# Fitting a helical minibinder to a bacterial PAS domain

The site on this bacterial PAS domain-containing protein posed a problem of mixed chemistry. Strands presented aliphatic and aromatic side chains, a neighboring helix added bulky tryptophans, and acidic and amide groups lay alongside them. A binder had to cover an uneven, greasy surface without stranding those polar groups away from water or a partner.

The target sequence: MSTEINSSLWQKLWEFDPNILVVMDPSMLIRVVNPAFCKTFHFDKGEILGKHASFFMDDVSDFQRVLKDQVTLHKEKYFTRYDVTMRMIMFPLVEENLAACIMVDITPDVVQHEEMRRLKQDLIINVNNVIDKQMQIAQEIASLLGETTADAKVSLVKIRNALNEEIK

The starting binder, 64 residues long: PSPEERRAIYQRVQLSKVALIFMVKYIRLMDEAEAAGELSPETEAAINAEIDREFLAAIPEIYQ

A model of the two together, with the target as the first chain:
Amino acid sequence: MSTEINSSLWQKLWEFDPNILVVMDPSMLIRVVNPAFCKTFHFDKGEILGKHASFFMDDVSDFQRVLKDQVTLHKEKYFTRYDVTMRMIMFPLVEENLAACIMVDITPDVVQHEEMRRLKQDLIINVNNVIDKQMQIAQEIASLLGETTADAKVSLVKIRNALNEEIK
Amino acid sequence: PSPEERRAIYQRVQLSKVALIFMVKYIRLMDEAEAAGELSPETEAAINAEIDREFLAAIPEIYQ
């Protein structure tokens, strides 16, 4: 069992991502969503998993094309019901046979235009700072491993012991 | 948006892709372990360790 908080970094990326993340299967059923999706489209996670993608999209043909043609698609879409404009990036997860979508909120707000821009920039900077800290820790681990081949084996054992102790 | 802002948006999108890939892989590995009757604290820790290793290897490529 890991005793390091850093063992869940990718989960923190999922939890705190300001971009909307959604994954659907070939039948267009929603399999995975992140918190930003639920917040923006006003669903609870349990409410939306297993539902058809038409619950949030009028037209699912782009997702079907992504899977059929194994291509990445980009578009901007105004979601009338939610009053948001998204830049959508749709791509296949080939090994899993799933369609993934990332949505970047590009909705302008004239009254709060400068303040929202500043807040988004501050949020992006803060998220990147957290990721940079985690990358520094990962680079320190890699540096301990990045000696000669013999030293790398010893460093791997030391790192595994520091992270978990049950492994070696 | 400025060139710096566009670069930050691009990097954020690449991190979003990595997060999606690993979330889907995590769910698949957990489902496979459960179906095999092997889901335990030990196998969960092994799955997390495998994903952490692959994630750490993927991060430097995003920031190049």
């Amino acid at each position: 069992m890991s005793t390091e908080i850093n063992s869940s970094l990718w989960q923190k990326l999922w939890e705190f991502d300001p971009n909307i993340l959604v994954v659907m299967d070939p039948s267009m059923l929603i399999r995975v969503v992140n918190p930003a999706f639920c917040k923006t489209f006003h669903f609870d996670k349990g409410e939306i998993l297993g539902k058809h993608a038409s619950f949030f999209m009028d037209d699912v043909s782009d997702f079907q094309r992504v899977l059929k043609d194994q291509v990445t698609l980009h578009k901007e879409k105004y979601f009338t019901r939610y009053d948001v404009t998204m830049r959508m990036i749709m791509f296949p997860l080939v090994e899993e046979n799933l369609a993934a979508c990332i949505m970047v909120d590009i909705t302008p707000d004239v009254v709060q235009h400068e303040e929202m821009r500043r807040l988004k920039q501050d949020l992006i900077i803060n998220v990147n700072n957290v990721i940079d800290k985690q990358m520094q820790i990962a680079q320190e681990i890699a540096s301990l491993l990045g000696e000669t081949t013999a030293d790398a084996k010893v460093s791997l054992v030391k790192i595994r012991n520091a992270l978990n102790e049950e492994i070696k | 948006p400025s060139p710096e802002e566009r670069r930050a948006i691009y990097q954020r999108v690449q991190l979003s892709k990595v997060a999606l890939i690993f979330m889907v892989k995590y769910i698949r590995l957990m489902d496979e372990a459960e179906a095999a009757g092997e889901l335990s604290p030990e196998t969960e820790a092994a799955i997390n360790a495998e994903i952490d290793r692959e994630f750490l290897a993927a991060i430097p490529e995003i920031y190049q």

All structures and outcomes here came from computational prediction and assessment of the interface, not from measurement.

At the start, the binder's first helix lay across target strand residues such as L21, F91 and I102, and its second helix met the target helix around W10. Each round ranked a variant with a single replacement against the incumbent, the best design up to that point.

## Round 1: S16->G

The replacement S16->G, in the binder's first helix, was computed to be unfavorable. Serine had hydrogen-bonded to the target's loop residues D17 and N19 while resting against I102. Glycine only grazed target D17, L21 and I102. New hydrogen bonds formed elsewhere, but apparently did not repay the loss of the hydroxyl. The starting design remained the incumbent.

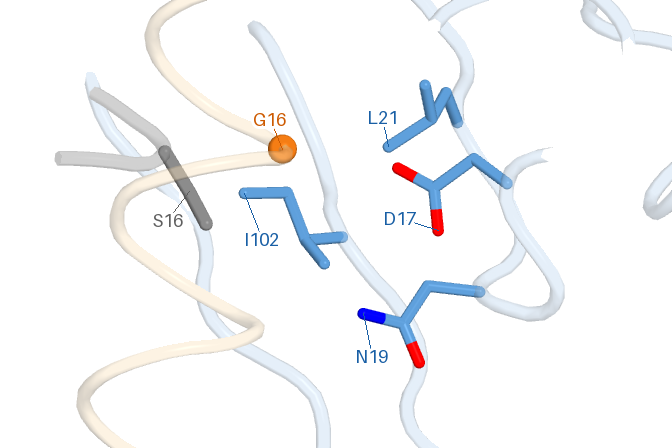
S16->G, with the old side chain in gray, the new residue in orange, and target D17, N19, L21 and I102 in blue. Here and below, any dashes link polar atoms that lie close in one sampled model; some don't hold up in repeat predictions, and the text doesn't count them.

## Round 2: Y26->I

With Y26->I, farther along the first helix, the binder was predicted to bind more weakly, so tyrosine stayed. Isoleucine still met target W10, but the pose moved, parting binder F22 from target W10 and binder A19 from target W14. A short, branched side chain may have needed that movement to reach the indole.

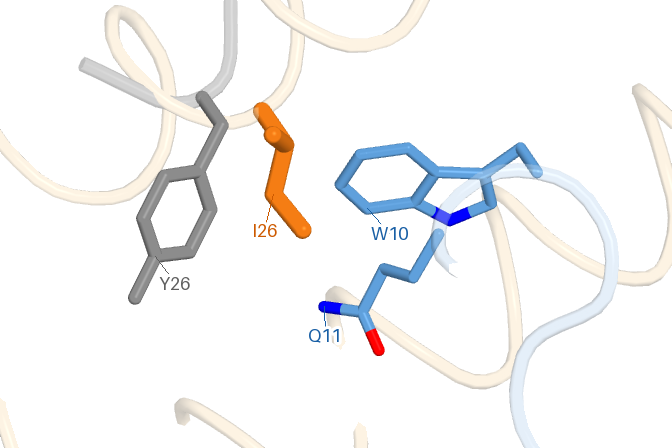
Y26->I beside target W10 and Q11.

## Round 3: A8->L

Predicted binding was essentially unchanged by A8->L. Neither alanine nor leucine kept a lasting contact with the target from this early part of the first helix, so the added hydrophobic surface presumably had nothing to cover. The incumbent stood.

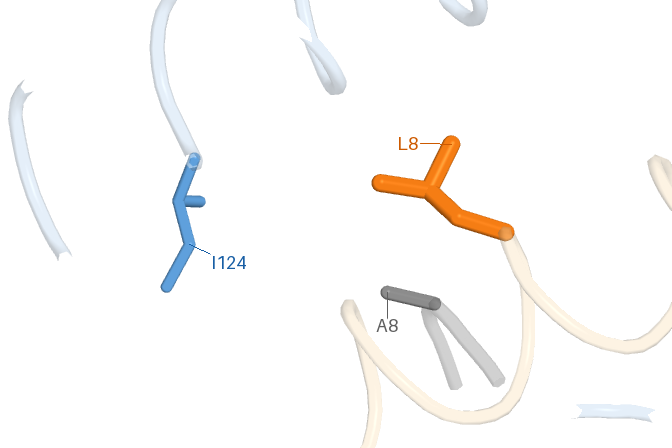
A8->L, shown with target I124.

## Round 4: S16->Y

S16->Y was computed to be strongly unfavorable and was set aside. Serine had fitted among target D17, N19 and I102, whereas the tyrosine variant could not be placed reliably on the target. Crowding by the ring was a reasonable inference, though there were no dependable contacts to confirm it.

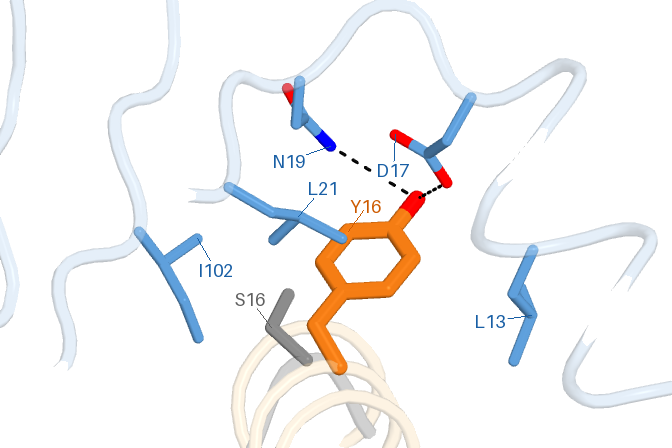
S16->Y among target L13, D17, N19, L21 and I102.

## Round 5: V24->Y

The first-helix variant V24->Y was predicted to bind much more weakly. Valine had sat against target V23, L93 and E96. Tyrosine kept those neighbors and reached V32 and L98 too, but the binder shifted, and its K17 lost target I102 while its F55 lost target W10. The ring seemed to gain local contact at the expense of the overall fit. Valine was retained.

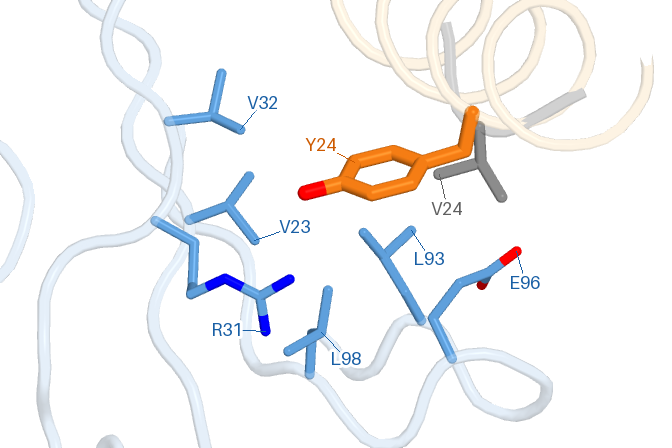
V24->Y near target V23, V32, L93, E96 and L98, with the old binder laid onto the new pose.

## Round 6: Y26->R

Y26->R was computed to be roughly neutral and was not adopted. Arginine lay against target W10 as tyrosine had, with small contact changes elsewhere. Its long chain and flat guanidinium group can cover an indole much as an aromatic ring does, which may explain why it was tolerated where isoleucine was not.

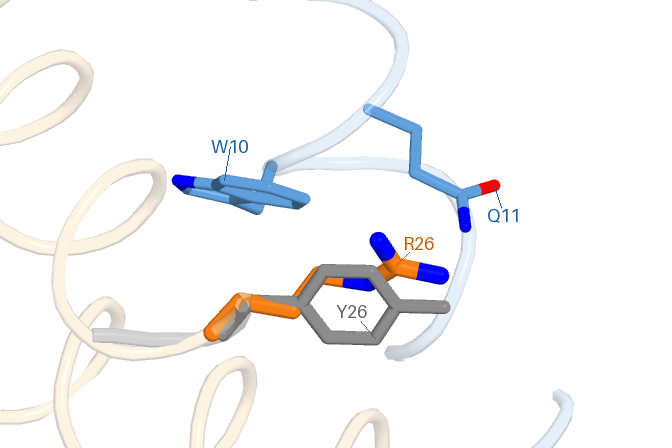
Y26->R beside target W10 and Q11.

## Round 7: R12->A

Trimming a first-helix side chain with R12->A left predicted binding about level. Arginine had leaned on target P18; in a shifted pose, alanine only brushed target N19, I131 and Q134. The proline contact therefore appeared dispensable, although the incumbent kept its arginine.

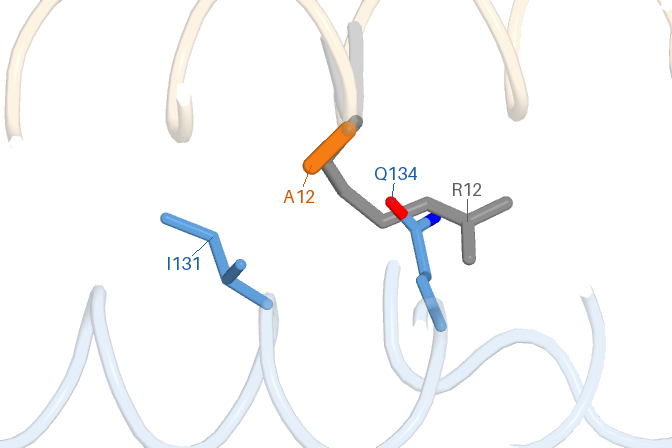
R12->A with target I131 and Q134, the old binder superposed on the new pose.

## Round 8: S16->M

Much weaker binding was predicted for S16->M, and serine stayed. No trustworthy bound arrangement emerged. Methionine is flexible, but it is longer than serine and lacks a hydroxyl to offer target D17 and N19, suggesting that the difficulty here extended beyond rigid rings.

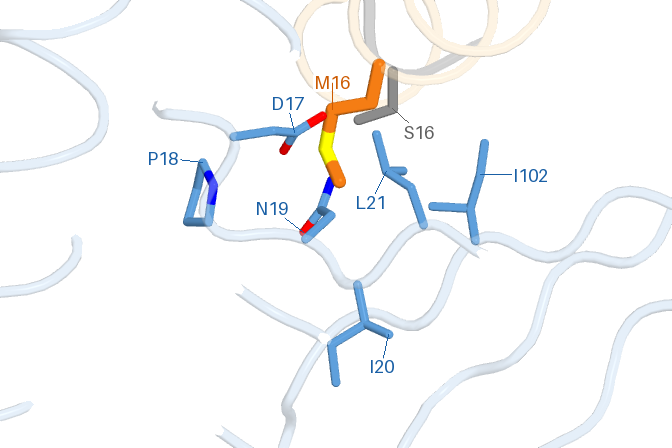
S16->M near target D17, N19, L21 and I102, with the variant laid onto the earlier design's pose.

## Round 9: F22->L

The first-helix replacement F22->L was computed to be favorable. Leucine contacted target W10, just as phenylalanine had. Nearby, binder L15 gained target L13, and binder A19 lost target W14. The smaller aliphatic side chain may have settled more easily against the indole, but the contacts alone did not explain the gain. This variant became the incumbent.

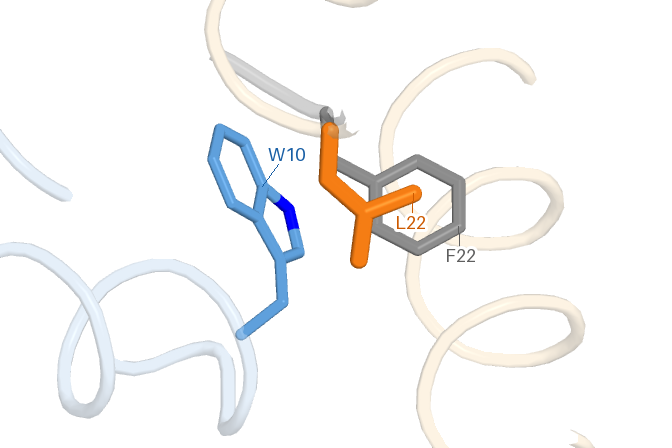
F22->L beside target W10.

## Round 10: S16->W

Made on the new incumbent, S16->W was computed to be highly unfavorable and was dropped. The variant had no reliable position on the target. The largest side chain probably could not fit where serine had tucked between target I102 and the loop bearing D17 and N19.

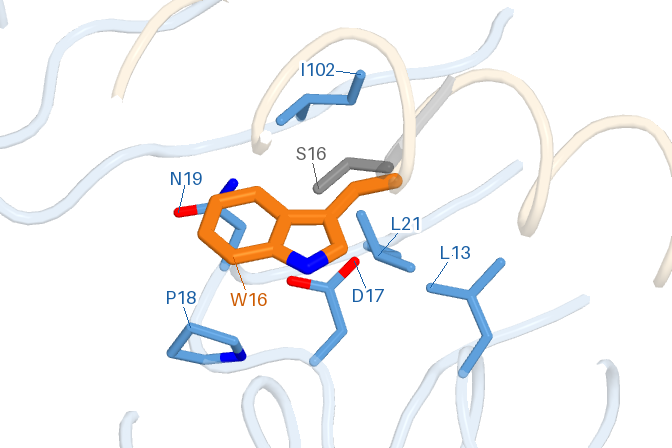
S16->W among target L13, D17, N19, L21 and I102, with the variant placed on the earlier design's pose.

## Round 11: R12->N

R12->N made little difference to predicted binding. Asparagine gave up arginine's contact with target P18 and hydrogen-bonded to target N19, with a backbone hydrogen bond to target K120 as well. The pose moved, carrying binder L20 from target W14, F91 and I102 toward V23 and A100. Gains and losses may have cancelled, and the incumbent held.

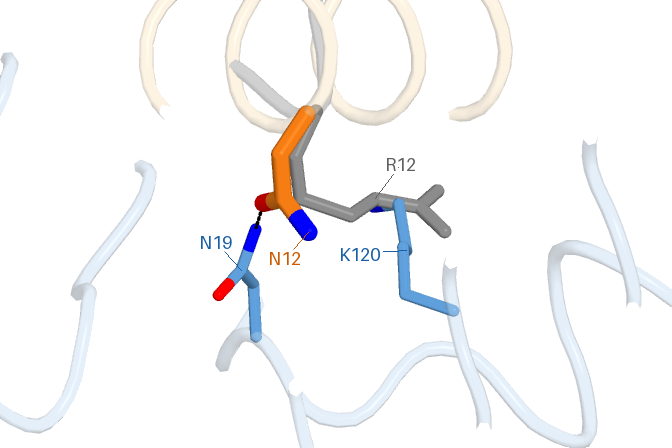
R12->N with target N19 and K120, the old binder laid onto the new pose.

## Round 12: S16->Y

S16->Y, now in a binder carrying L22, was again predicted to bind far more weakly. Once more, serine's hydrogen bonds to target D17 and N19 gave way to a complex that could not be modelled with confidence. The change at binder position 22 had apparently made no room for a ring here, and serine remained.

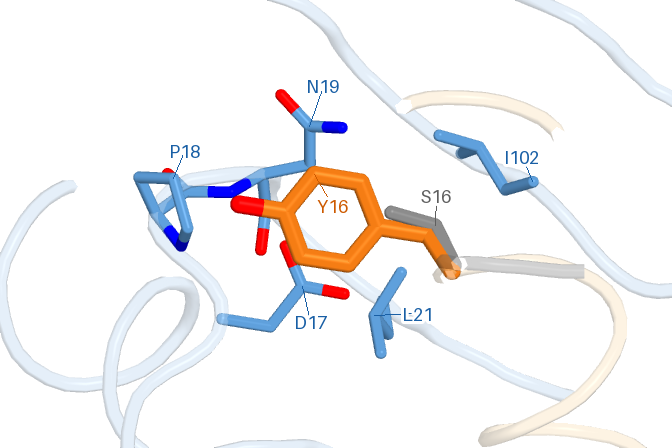
S16->Y near target D17, P18, N19, L21 and I102, with the variant superposed on the earlier design's pose.

## Round 13: L20->W

In the middle of the first helix, L20->W was computed to be very unfavorable. Leucine had nestled among target W14, L21, F91 and I102, while the tryptophan variant yielded no credible binding geometry. These surroundings were hydrophobic, but probably too confined for an indole. The incumbent was unchanged.

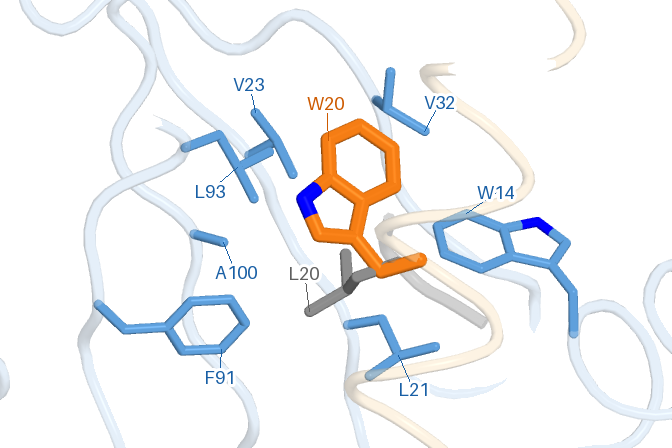
L20->W among target W14, L21, V23, V32, F91, L93 and A100.

## Round 14: L15->V

The binder was predicted to bind about equally well with L15->V, which was not carried forward. Leucine had reached from the first helix to target L13, and valine made no persistent target contact. On the second helix, binder D52 gained a hydrogen bond to the backbone of target L9, and binder L56 met the same residue. Either these compensated, or the lost contact mattered little.

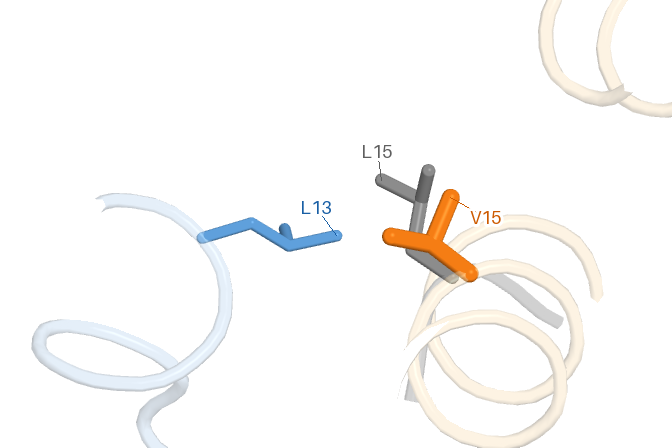
L15->V, shown with target L13.

## Round 15: M23->L

Weaker binding was predicted for M23->L, and the first helix kept its methionine. That residue had touched target M1, W10 and W14; leucine retained only the tryptophans. As the pose shifted, binder L20 changed neighbors, binder R12 left target P18, and binder N48 lost its hydrogen bond to target Q11. An unbranched, flexible chain may have suited the space beside the indoles better.

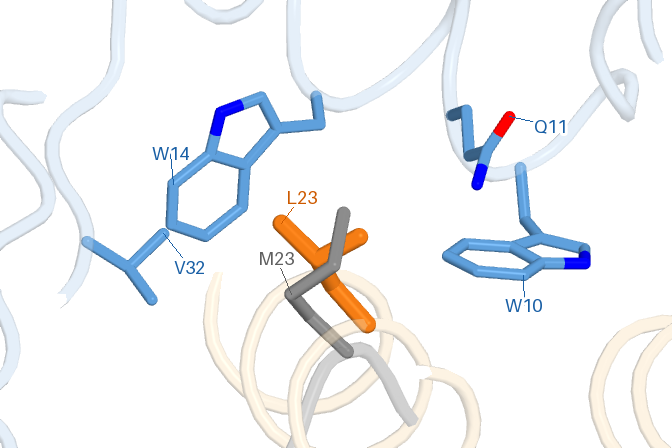
M23->L near target W10, Q11, W14 and V32, with the old binder overlaid on the new pose.

## Round 16: R12->I

R12->I was computed to be unfavorable and was left behind. The contact with target P18 disappeared, the binder moved, and isoleucine merely skimmed target N19, K120 and L123. Alanine and asparagine had given up the proline without penalty, so the likelier cause was a branched, hydrophobic group beside a polar loop.

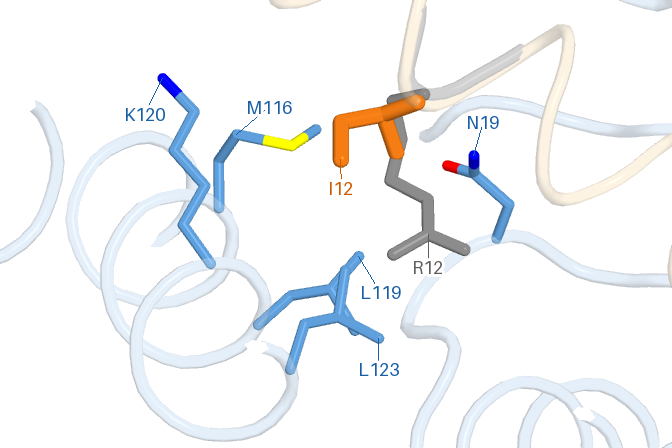
R12->I with target N19, M116, L119, K120 and L123, the old binder laid onto the new pose.

## Round 17: L15->G

The L15->G variant was predicted to bind more weakly, so leucine stayed. Glycine kept only a trace of leucine's contact with target L13. Since valine had lost that contact at no evident cost, packing seemed an incomplete explanation. Glycine's flexibility may also have made the binder's helix less stable.

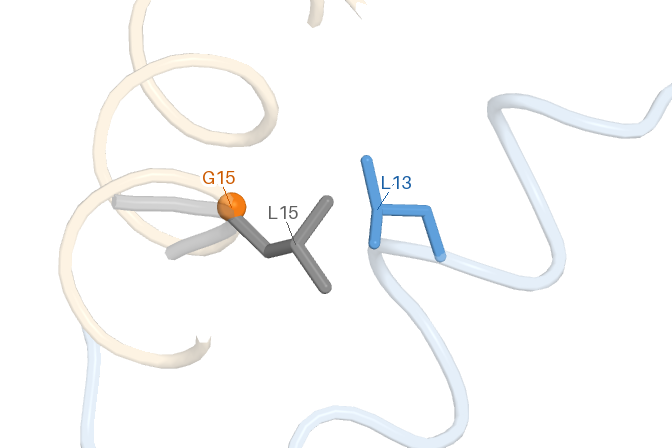
L15->G beside target L13.

## Round 18: L20->I

With L20->I, the binder was predicted to bind more tightly. Isoleucine preserved the contacts with target L21, F91 and I102, and exchanged W14 for A100. Around it, binder A19 regained target W14, binder M23 reached target V32, and binder D52 hydrogen-bonded to the backbone of target L9. Moving the branch point without adding bulk plausibly seated the helix better on the strands. This variant, which also carried L22, became the incumbent.

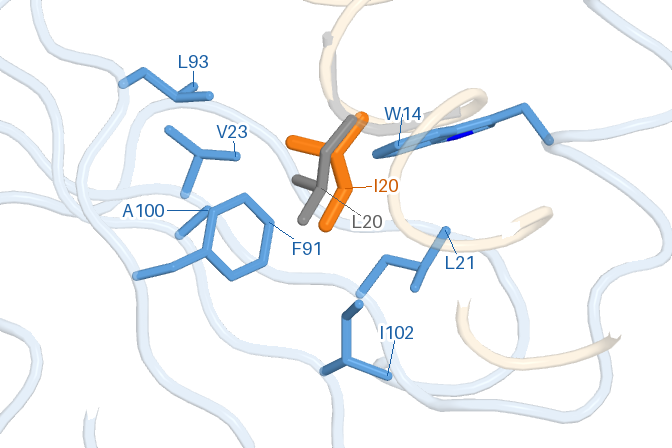
L20->I among target W14, L21, F91, A100 and I102, with the old binder superposed on the new pose.

## Round 19: R12->Q

The computed effect of R12->Q was negligible, and arginine was kept. In this incumbent, arginine touched target P18 and N19. Glutamine hydrogen-bonded to target D17 and lay against P18 and L123, but binder M23 and I27 both lost target V32. The polar gain may have been offset by poorer packing farther along the helix.

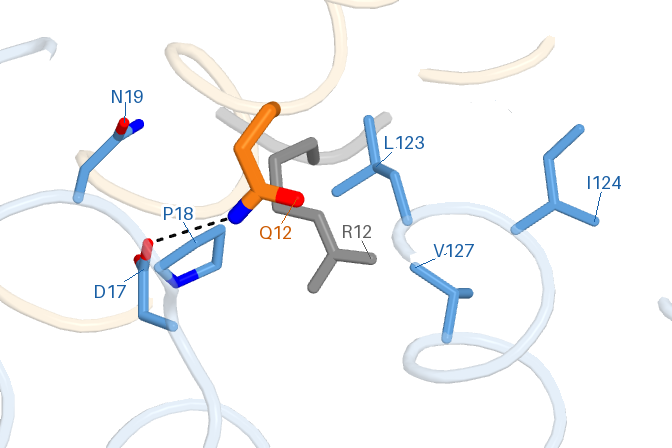
R12->Q near target D17, P18, N19 and L123.

## The resulting design: F22->L and L20->I

The best design in the series carried F22->L and L20->I. It was predicted to bind much more tightly than the start, and its interface was modelled with confidence.

Its sequence: PSPEERRAIYQRVQLSKVAIILMVKYIRLMDEAEAAGELSPETEAAINAEIDREFLAAIPEIYQ

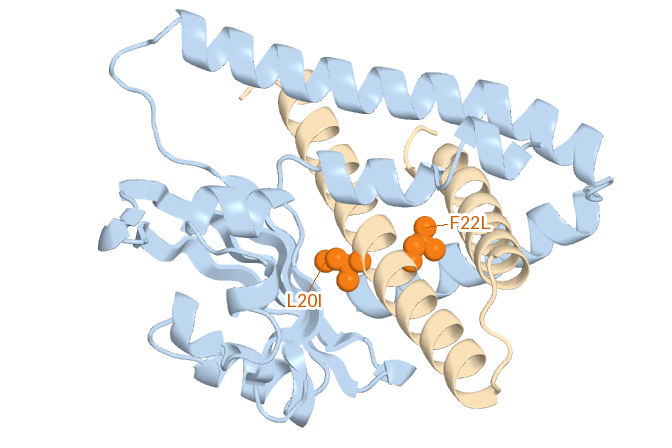
The whole final complex, with the target in pale blue, the binder in pale orange, and the changed binder side chains I20 and L22 as orange spheres.

## What this target asked of a binder

The predictions favored a hydrophobic face built from moderately sized side chains. Binder I20 covered target L21, F91, A100 and I102, while binder V24 met target V23, L93, E96 and L98. The large aromatics tried at these positions were strongly disfavored, even when one touched more of the target.

Around target W10 and W14, the preferred binder residues were leucine over phenylalanine at 22, methionine over leucine at 23, and tyrosine or arginine over isoleucine at 26. The binder's second helix added packing through I51, F55 and L56, and hydrogen bonds through N48 and D52, though none of these was varied.

At the target's D17 and N19, the predictions favored a small hydrogen-bonding residue, serine, at binder position 16. Removing its side chain was unfavorable, and every larger replacement tried was far more so. Binder position 12 accepted arginine, alanine, asparagine or glutamine, and position 15 accepted leucine or valine.

By these predictions, the things to avoid in a binder were extra bulk at 16, 20 and 24, glycine at 15 or 16, and isoleucine at 12 or 26.